Target, a bacterial ArsR/SmtB family metalloregulatory transcription factor: MEDSTGIDAAAMVAHRGEASGLLKTLANEKRLVICCLLLGGDHTVAELNGALDLSQSALSQHLAVLREADVVRCHRVGQHVRYTLASGPALAVIRALHASFCSP

Starting nanobody, numbered sequentially along its chain: QVQLVESGGGLVQAGGTLKLSCAASGSISSLFYMAWYRQAPGKQRELVASILSDRYIFYADSVKGRFTISKDNAENTLYLRMNSLKPEDTAVYYCKAVSVRDLETYDYWGQGTQVTVSS

This is the structural model for those sequences.
């Protein structure tokens, strides 16, 4: 049952919890800025902290929320942990938000 | 297609000042992240300073208080003013810009400009 929008409404209802959880994770101003910084490239925690007016503990908590939702991933490069945006639905949403609100 | 052209590098004595420029041209309206990186011989390229959405600014600890990043939106030019230069600042400095277009992310890099600081 496909309507004029090309959206499969039954498929969206089936995944509503997962989709809603992702949107709730992104519904935070600090987490959106973290994501936009990571659109600019991989960053260490120190680089993210230096760009944001957050305590180290607050940043750590936001990163944990983003990791748990698979919005970001981290990996070790030498002695440093670097954060990237995870490929998948979160990245697509972040790019769409950027395209809608941050493009002239 | 975005082109980035750096200028303003050169040889300077320790304690001196340089101002780097990165002129952006082409499809620049979707640029949201601009940064300066540097690479010294035998070292990995490192982030020096960045500006996100003309608002969130980062400086590496090694340059904080000495370097200033700024952007002239009328000229579409990113700047790095470098004061109190040290021999450790000797590197090729690169401009980076990032855009999101058609739901894809695009990275653009300039050719680099050499900065040499003699003691």
């Amino acid at each position: 049952m496909e309507d004029s929008t090309g959206i499969d409404a039954a498929a969206m209802v089936a995944h509503r919890g997962e989709a809603s959880g992702l949107l709730k994770t992104l519904a935070n101003e600090k987490r959106l800025v973290i994501c936009c910084l990571l659109l600019g490239g991989d960053h260490t925690v120190a680089e993210l902290n230096g760009a944001l007016d957050l305590s180290q503990s607050a940043l750590s908590q936001h990163l944990a929320v983003l990791r748990e939702a698979d919005v970001v991933r981290c990996h070790r490069v030498g002695q440093h942990v670097r954060y990237t945006l995870a490929s998948g639905p979160a990245l697509a949403v972040i790019r769409a938000l950027h395209a809608s609100f941050c493009s002239p | 297609q975005v082109q980035l052209v750096e200028s303003g590098g050169g040889l300077v004595q320790a304690g001196g000042t340089l101002k780097l420029s990165c002129a952006a041209s082409g499809s620049i309206s979707s640029l949201f992240y601009m940064a300066w990186y540097r690479q010294a011989p035998g070292k990995q390229r490192e982030l020096v300073a960045s500006i996100l959405s003309d608002r969130y600014i980062f400086y590496a600890d090694s340059v904080k208080g000495r370097f200033t990043i700024s952007k002239d939106n009328a000229e579409n030019t990113l700047y790095l003013r470098m004061n109190s230069l040290k021999p450790e600042d000797t590197a090729v400095y690169y401009c980076k810009a990032v855009s999101v277009r058609d739901l894809e992310t695009y990275d653009y890099w300039g050719q680099g400009t050499q900065v040499t600081v003699s003691s």

All structures here come from a model, and every effect on binding is predicted from them rather than measured.

## Candidate 1

What does F58S do in the binder's CDR2? It is predicted to boost binding. Phe58 lies against the target's Glu47, Gly50 and Ala51, whereas Ser58 keeps only Glu47, and the binder's Val100 gains target Leu39. A small polar side chain may fit this helix surface more comfortably than a ring. This becomes the parent sequence.

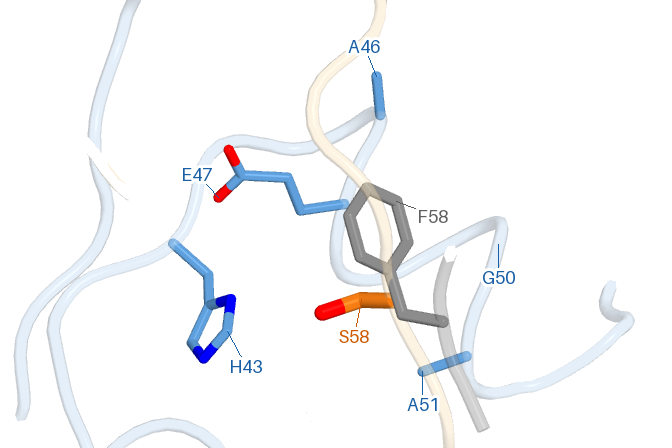
F58S near target Glu47, Gly50 and Ala51, with the old side chain gray, the new one orange and target residues blue. The close-ups each come from a single predicted structure, whose polar contacts are dashed; a bond that most other predictions lack is treated as absent in the text.

## Candidate 2

How does L103F fare in CDR3? The mutation is predicted to diminish binding and is dropped. Leu103 rests on target Ala96, and phenylalanine also reaches Ala99. Despite the added contact, a rigid ring may sit poorly here.

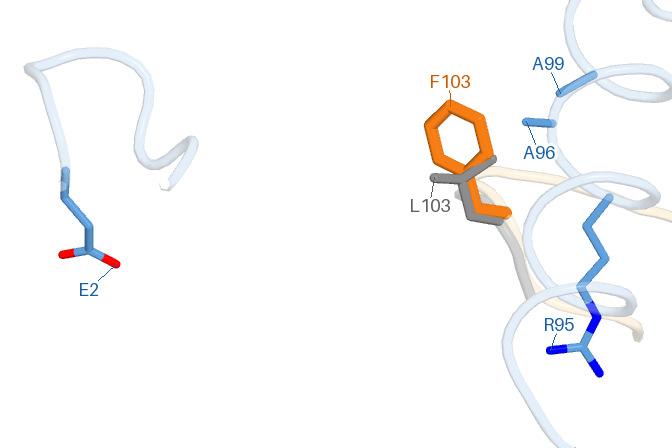
L103F near target Arg95, Ala96 and Ala99.

## Candidate 3

What follows from F32L+I57L, in CDR1 and CDR2? Predicted binding is greatly diminished, so the parent sequence stays. Its Phe32 covers target Leu39, Gly40 and His98, while Ile57 grazes Gly50 and Ala51. The candidate cannot be placed reliably, leaving the cause unclear.

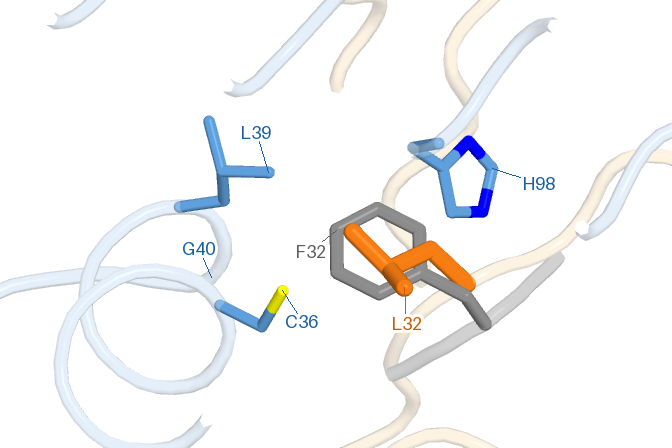
F32L near target Leu39, Gly40 and His98.

## Candidate 4

What about S29T+S30T+F32M, all in CDR1? The set is predicted to diminish binding and is discarded. Binder position 29 still only brushes target Pro104, and position 30 has no lasting partner. Met32 keeps target Leu39 and His98 but trades Gly40 for Cys36, while the binder's Val100 loses Leu39. That rearrangement could matter, but no mutation is isolated.

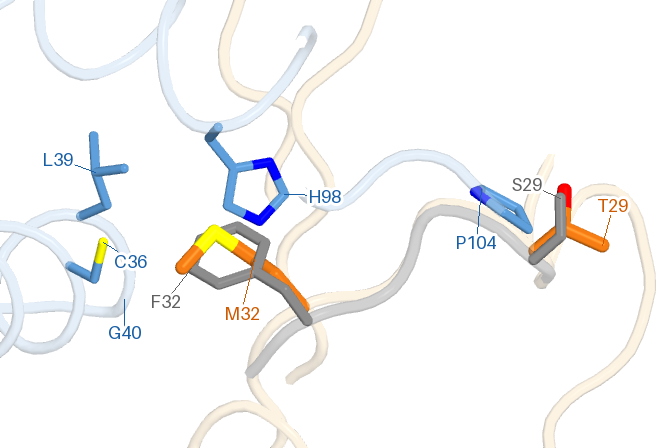
F32M and S29T near target Cys36, Leu39, His98 and Pro104.

## Candidate 5

How does F32M+Y33Q+E104D compare? It is predicted to diminish binding sharply and is rejected. Besides replacing Phe32, it removes Tyr33, which lies on target Gly40 and hydrogen-bonds to His43, and shortens Glu104 in CDR3, the salt-bridge partner of target Arg95. No dependable pose shows which change matters.

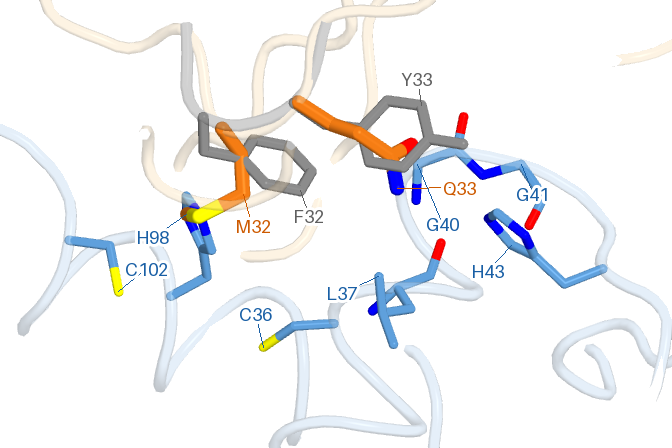
F32M+Y33Q, overlaid on the parent's pose, near target Gly40, His43 and His98.

## Candidate 6

What happens with Y56F+V98T+E104G, across CDR2 and CDR3? Binding is predicted to diminish greatly, and nothing is kept. In the parent sequence, Tyr56 meets target Val33, Ala51 and Leu52, and Val98 meets Gly40. Glycine cannot make Glu104's salt bridge and may loosen the loop, but the pose is too uncertain to confirm this.

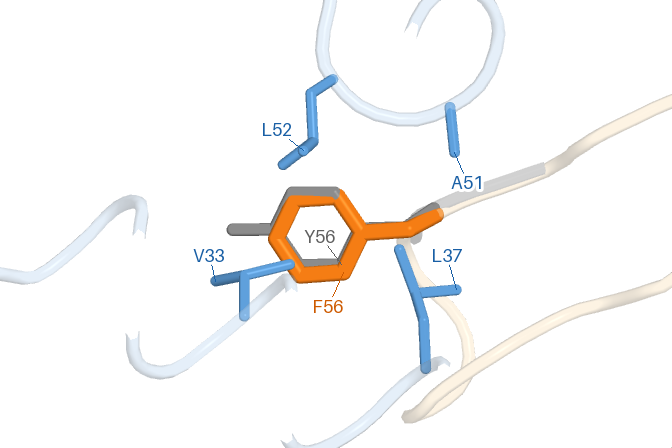
Y56F, overlaid on the parent's pose, near target Val33, Ala51 and Leu52.

## Candidate 7

Where does F32Q+S58N+E104D lead? Predicted binding diminishes steeply, leaving the parent sequence in place. The mutations put a polar amide where Phe32 meets target Leu39, enlarge Ser58 beside target Glu47, and shorten the acid that pairs with target Arg95. Without a credible pose, each remains a possible cause.

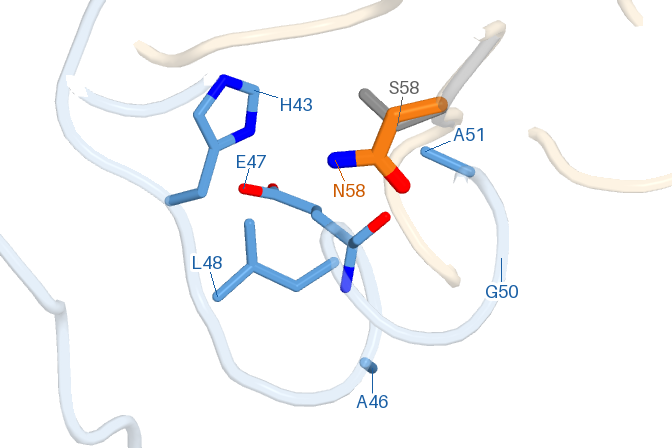
S58N, overlaid on the parent's pose, near target Glu47, Gly50 and Ala51.

## Candidate 8

What does F32T do alone? Predicted binding is about unchanged, and the mutation is not adopted here. Thr32 gives up target Leu39 and Gly40, but hydrogen-bonds to His98 and touches Cys102 and Ser103. The binder's Ser53 gains a hydrogen bond to the target's Cys102 backbone, and its Asp54 and Tyr33 reach target Pro104 and Leu37, respectively. Binder Val100 loses Leu39. New contacts, many at the target's C-terminus, seem to balance the lost hydrophobic packing.

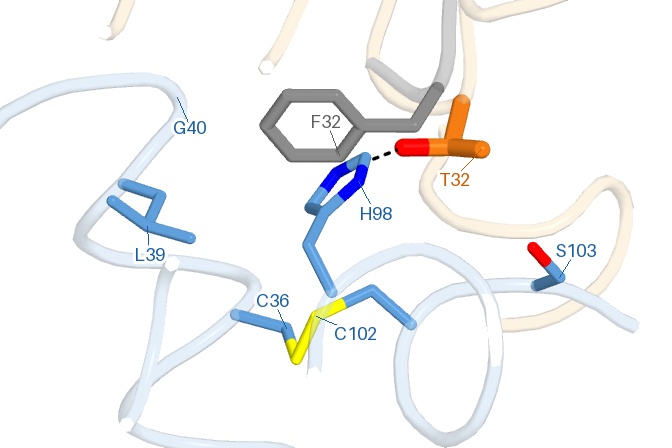
F32T near target Leu39, His98, Cys102 and Ser103.

## Candidate 9

What is the effect of L103Y? It is predicted to diminish binding, so Leu103 stays. Like phenylalanine, tyrosine adds target Ala99 to the existing Ala96 contact. The matching outcomes suggest that aromatic rings are a poor fit against this helix.

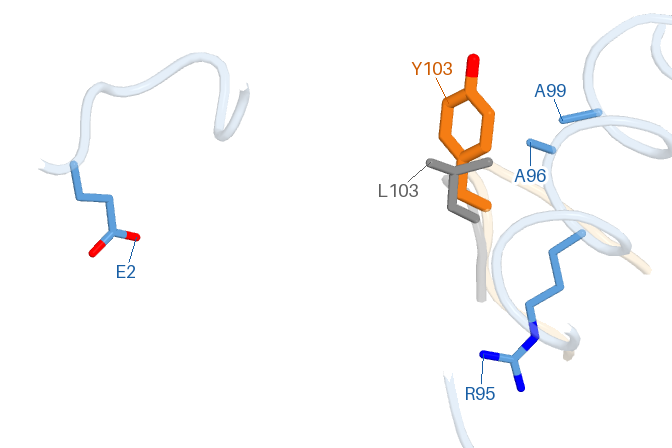
L103Y near target Arg95, Ala96 and Ala99.

## Candidate 10

How does Y56R+K96S+L103N perform? The trio is predicted to diminish binding markedly and is set aside. It puts a charge where Tyr56 meets a hydrophobic target patch, removes the lysine in CDR3 that hydrogen-bonds to the target's Gly40 backbone, and replaces the leucine on target Ala96. No trustworthy pose emerges to separate these effects.

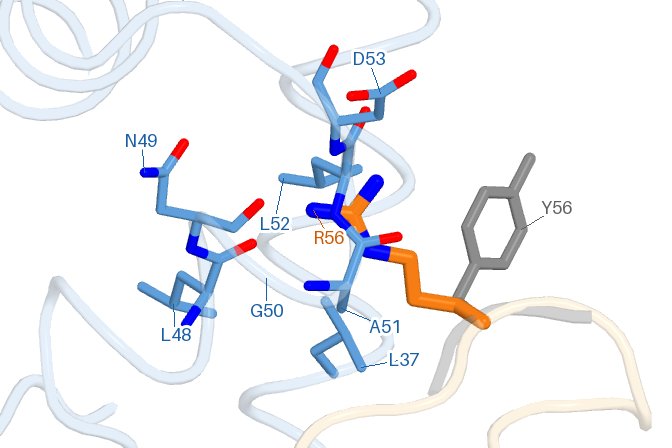
Y56R, overlaid on the parent's pose, near target Leu37, Ala51 and Leu52.

## Candidate 11

What comes of Y33W+S58V+L103M? Predicted binding is strongly diminished, and the parent sequence stands. Trp33 keeps target Gly40 but loses His43, hydrogen bond included. Val58 touches His43 as well as Glu47, which the binder's framework Leu47 no longer reaches. Met103 adds target Ala92 and a backbone hydrogen bond to Arg95. Losing tyrosine's bond is a plausible cause, though untested alone.

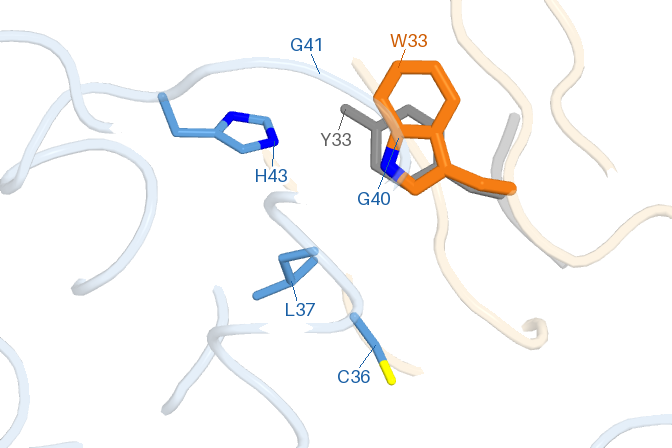
Y33W near target Leu37, Gly40 and His43.

## Candidate 12

How does R101L in CDR3 turn out? Predicted binding holds about level, and the mutation is not kept. Neither arginine nor leucine contacts the target consistently, which probably explains why removing the charge matters so little.

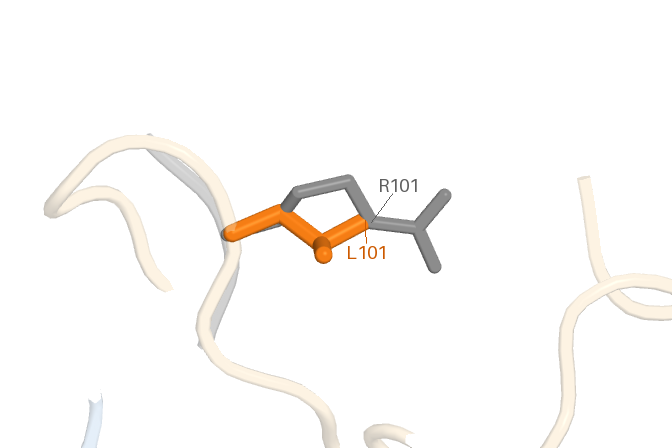
R101L, with no target residue close enough to draw.

## Candidate 13

What results from S29I+D102Y+L103I? The combination is predicted to diminish binding greatly and is dropped. Ile29 settles on target Pro104, which serine only skims, and Ile103 adds target Arg95 to Ala96. Binder position 102 has no regular partner before or after. These contacts do not explain the loss.

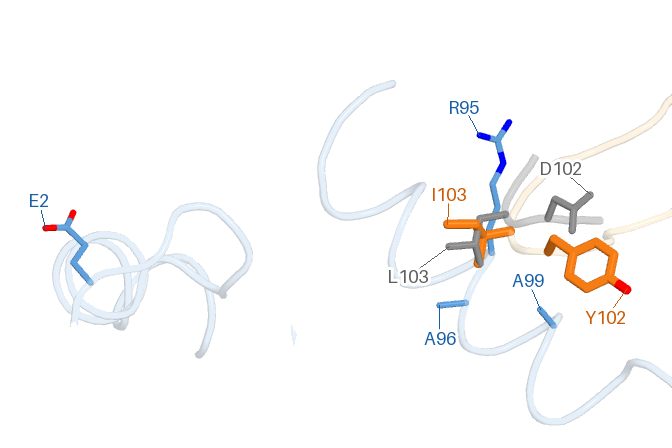
L103I and D102Y near target Arg95, Ala96 and Ala99.

## Candidate 14

What does S50L+D107E do in CDR2 and CDR3? The pair is predicted to boost binding and joins the parent sequence. Ser50 scarcely reaches target His43, whereas Leu50 rests against target Leu37, a good hydrophobic match. Glu107 just brushes target Gly40, while aspartate has no stable contact.

The binder's Ser58 now hydrogen-bonds to the target's Glu47 backbone and shifts its packing to Gly50 and Ala51. Binder Tyr56 loses target Leu52, and binder Val100 loses Leu39. The leucine contact may help, but neither mutation is tested separately.

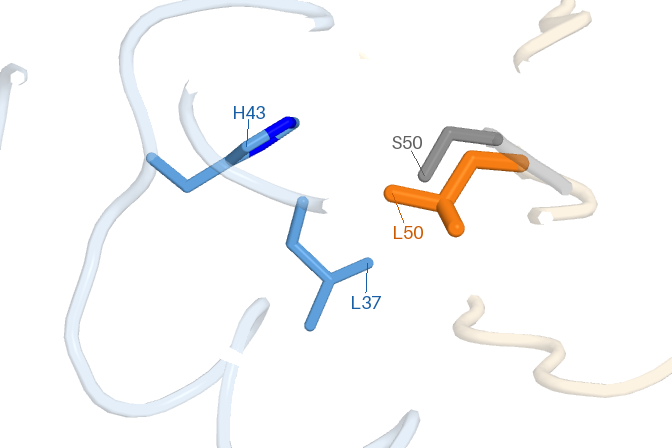
S50L near target Leu37 and His43.

## Candidate 15

How does F32T+V98T+L103Q fare? A boost in binding is predicted, and all three enter the parent sequence. Thr32 again leaves target Leu39, hydrogen-bonds to His98 and touches Cys102 and Ser103, with binder Ser53 and Asp54 engaging the target's C-terminus. Thr98 retains valine's contact with target Gly40 and adds a hydrogen bond to its backbone. Gln103 exchanges target Ala96 for a backbone hydrogen bond to Arg95.

The binder's Val100 regains target Leu39, while its Glu104 loses the salt bridge. Since F32T alone is about neutral in an earlier parent, the gain may depend on the other mutations or on their combination.

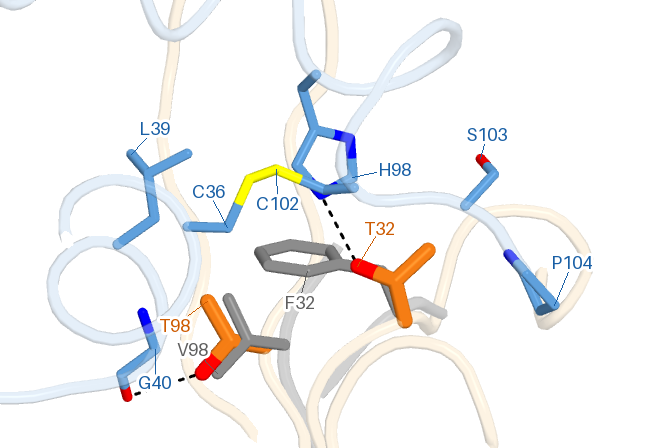
F32T and V98T near target Gly40, His98, Cys102 and Ser103.

## Candidate 16

What about S30Q+T32L+I57V? Binding is predicted to diminish sharply, so none is retained. Gln30 reaches target Ser103, where serine only grazes His98, and Val57, like isoleucine, hardly meets target Gly50 and Ala51. Leu32 touches target His98 and Cys102 but loses threonine's hydrogen bond and Ser103 contact. Binder Ser53 and Asp54 also release the target's C-terminus, suggesting that this network depends on Thr32.

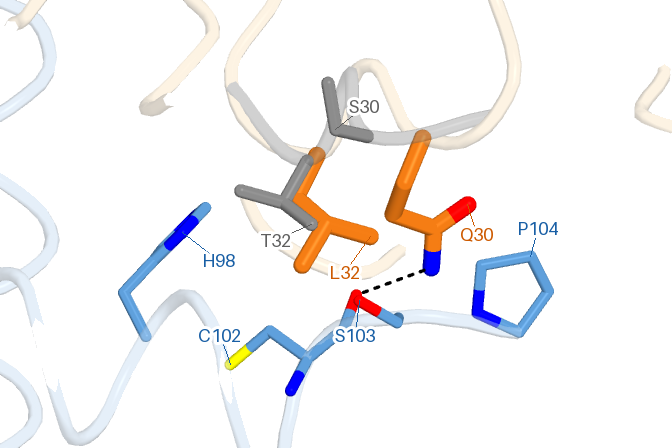
T32L and S30Q near target His98, Cys102, Ser103 and Pro104.

## Candidate 17

What does V100D do in CDR3? This mutation is predicted to diminish binding greatly and is rejected. Val100 nestles among target Leu39, Arg95 and His98. Aspartate forms a salt bridge with Arg95 but loses His98, and binder Asp54 loses target Pro104. The cost of placing a charge against Leu39 probably outweighs the new ion pair.

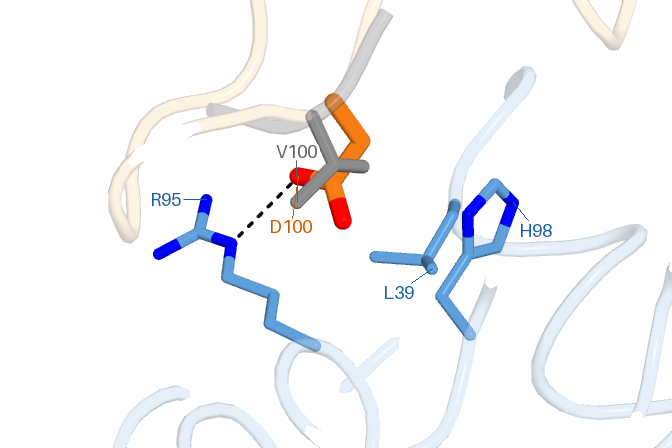
V100D near target Leu39, Arg95 and His98.

## Candidate 18

How does Y33Q+S58G+T98Q compare? Predicted binding diminishes heavily, and the parent sequence is unchanged. Each replaced residue makes a hydrogen bond to the target: Tyr33 to His43, Ser58 to the Glu47 backbone and Thr98 to the Gly40 backbone. Disturbing them together may undo the fit, though no reliable pose shows how.

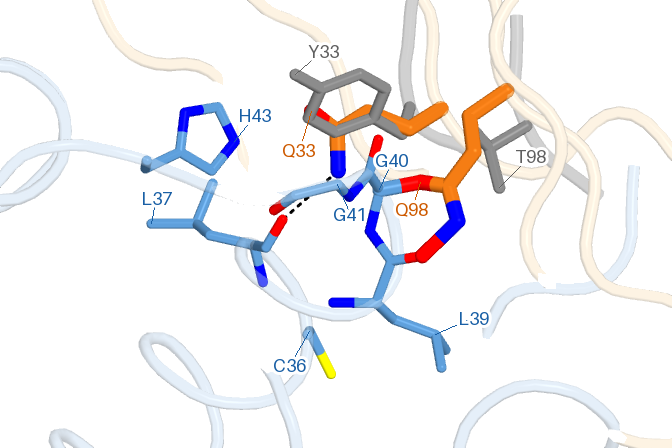
Y33Q and T98Q, overlaid on the parent's pose, near target Gly40 and His43.

## What the predictions favor

The best design is candidate 15, which carries F32T+S50L+F58S+V98T+L103Q+D107E. It has a confidently modeled interface and is predicted to bind far better than the starting nanobody.

Its sequence: QVQLVESGGGLVQAGGTLKLSCAASGSISSLTYMAWYRQAPGKQRELVALILSDRYISYADSVKGRFTISKDNAENTLYLRMNSLKPEDTAVYYCKATSVRDQETYEYWGQGTQVTVSS

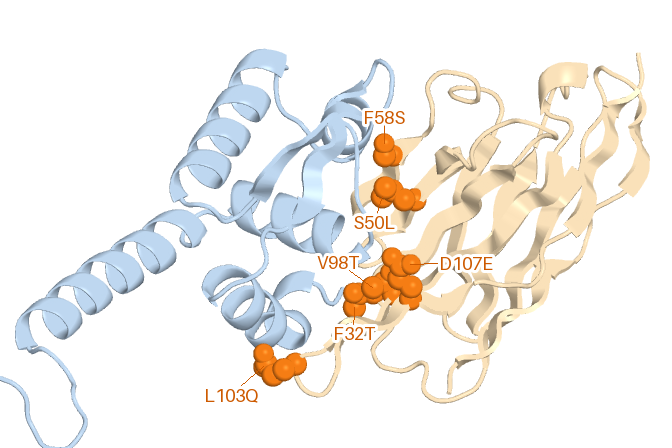
The final complex, with the target pale blue, the binder pale orange and side chains that differ from the start as orange spheres.

The predictions favor hydrophobic side chains against the target's nonpolar helix surfaces: binder Leu50 and Leu52 on target Leu37, Tyr56 on target Val33, and Val100 beside target Leu39.

Around these, they favor well-placed hydrogen bonds. Binder Tyr33 pairs with target His43, Lys96 and Thr98 with the target's Gly40 backbone, and Thr105 and the Gln103 backbone with target Arg95. A small Ser58 suits the helix carrying target Glu47. Thr32, comparable to phenylalanine when tested alone, bonds to target His98 and accompanies contacts with the target's C-terminus. Many of these preferences are inferred from contacts or grouped mutations.

The clearest things to avoid are aromatic rings at binder positions 58 and 103 and an acid at 100. Replacing Tyr33 also looks risky, although it is never changed alone. Extra contacts, even a salt bridge, do not by themselves improve predicted binding to this target.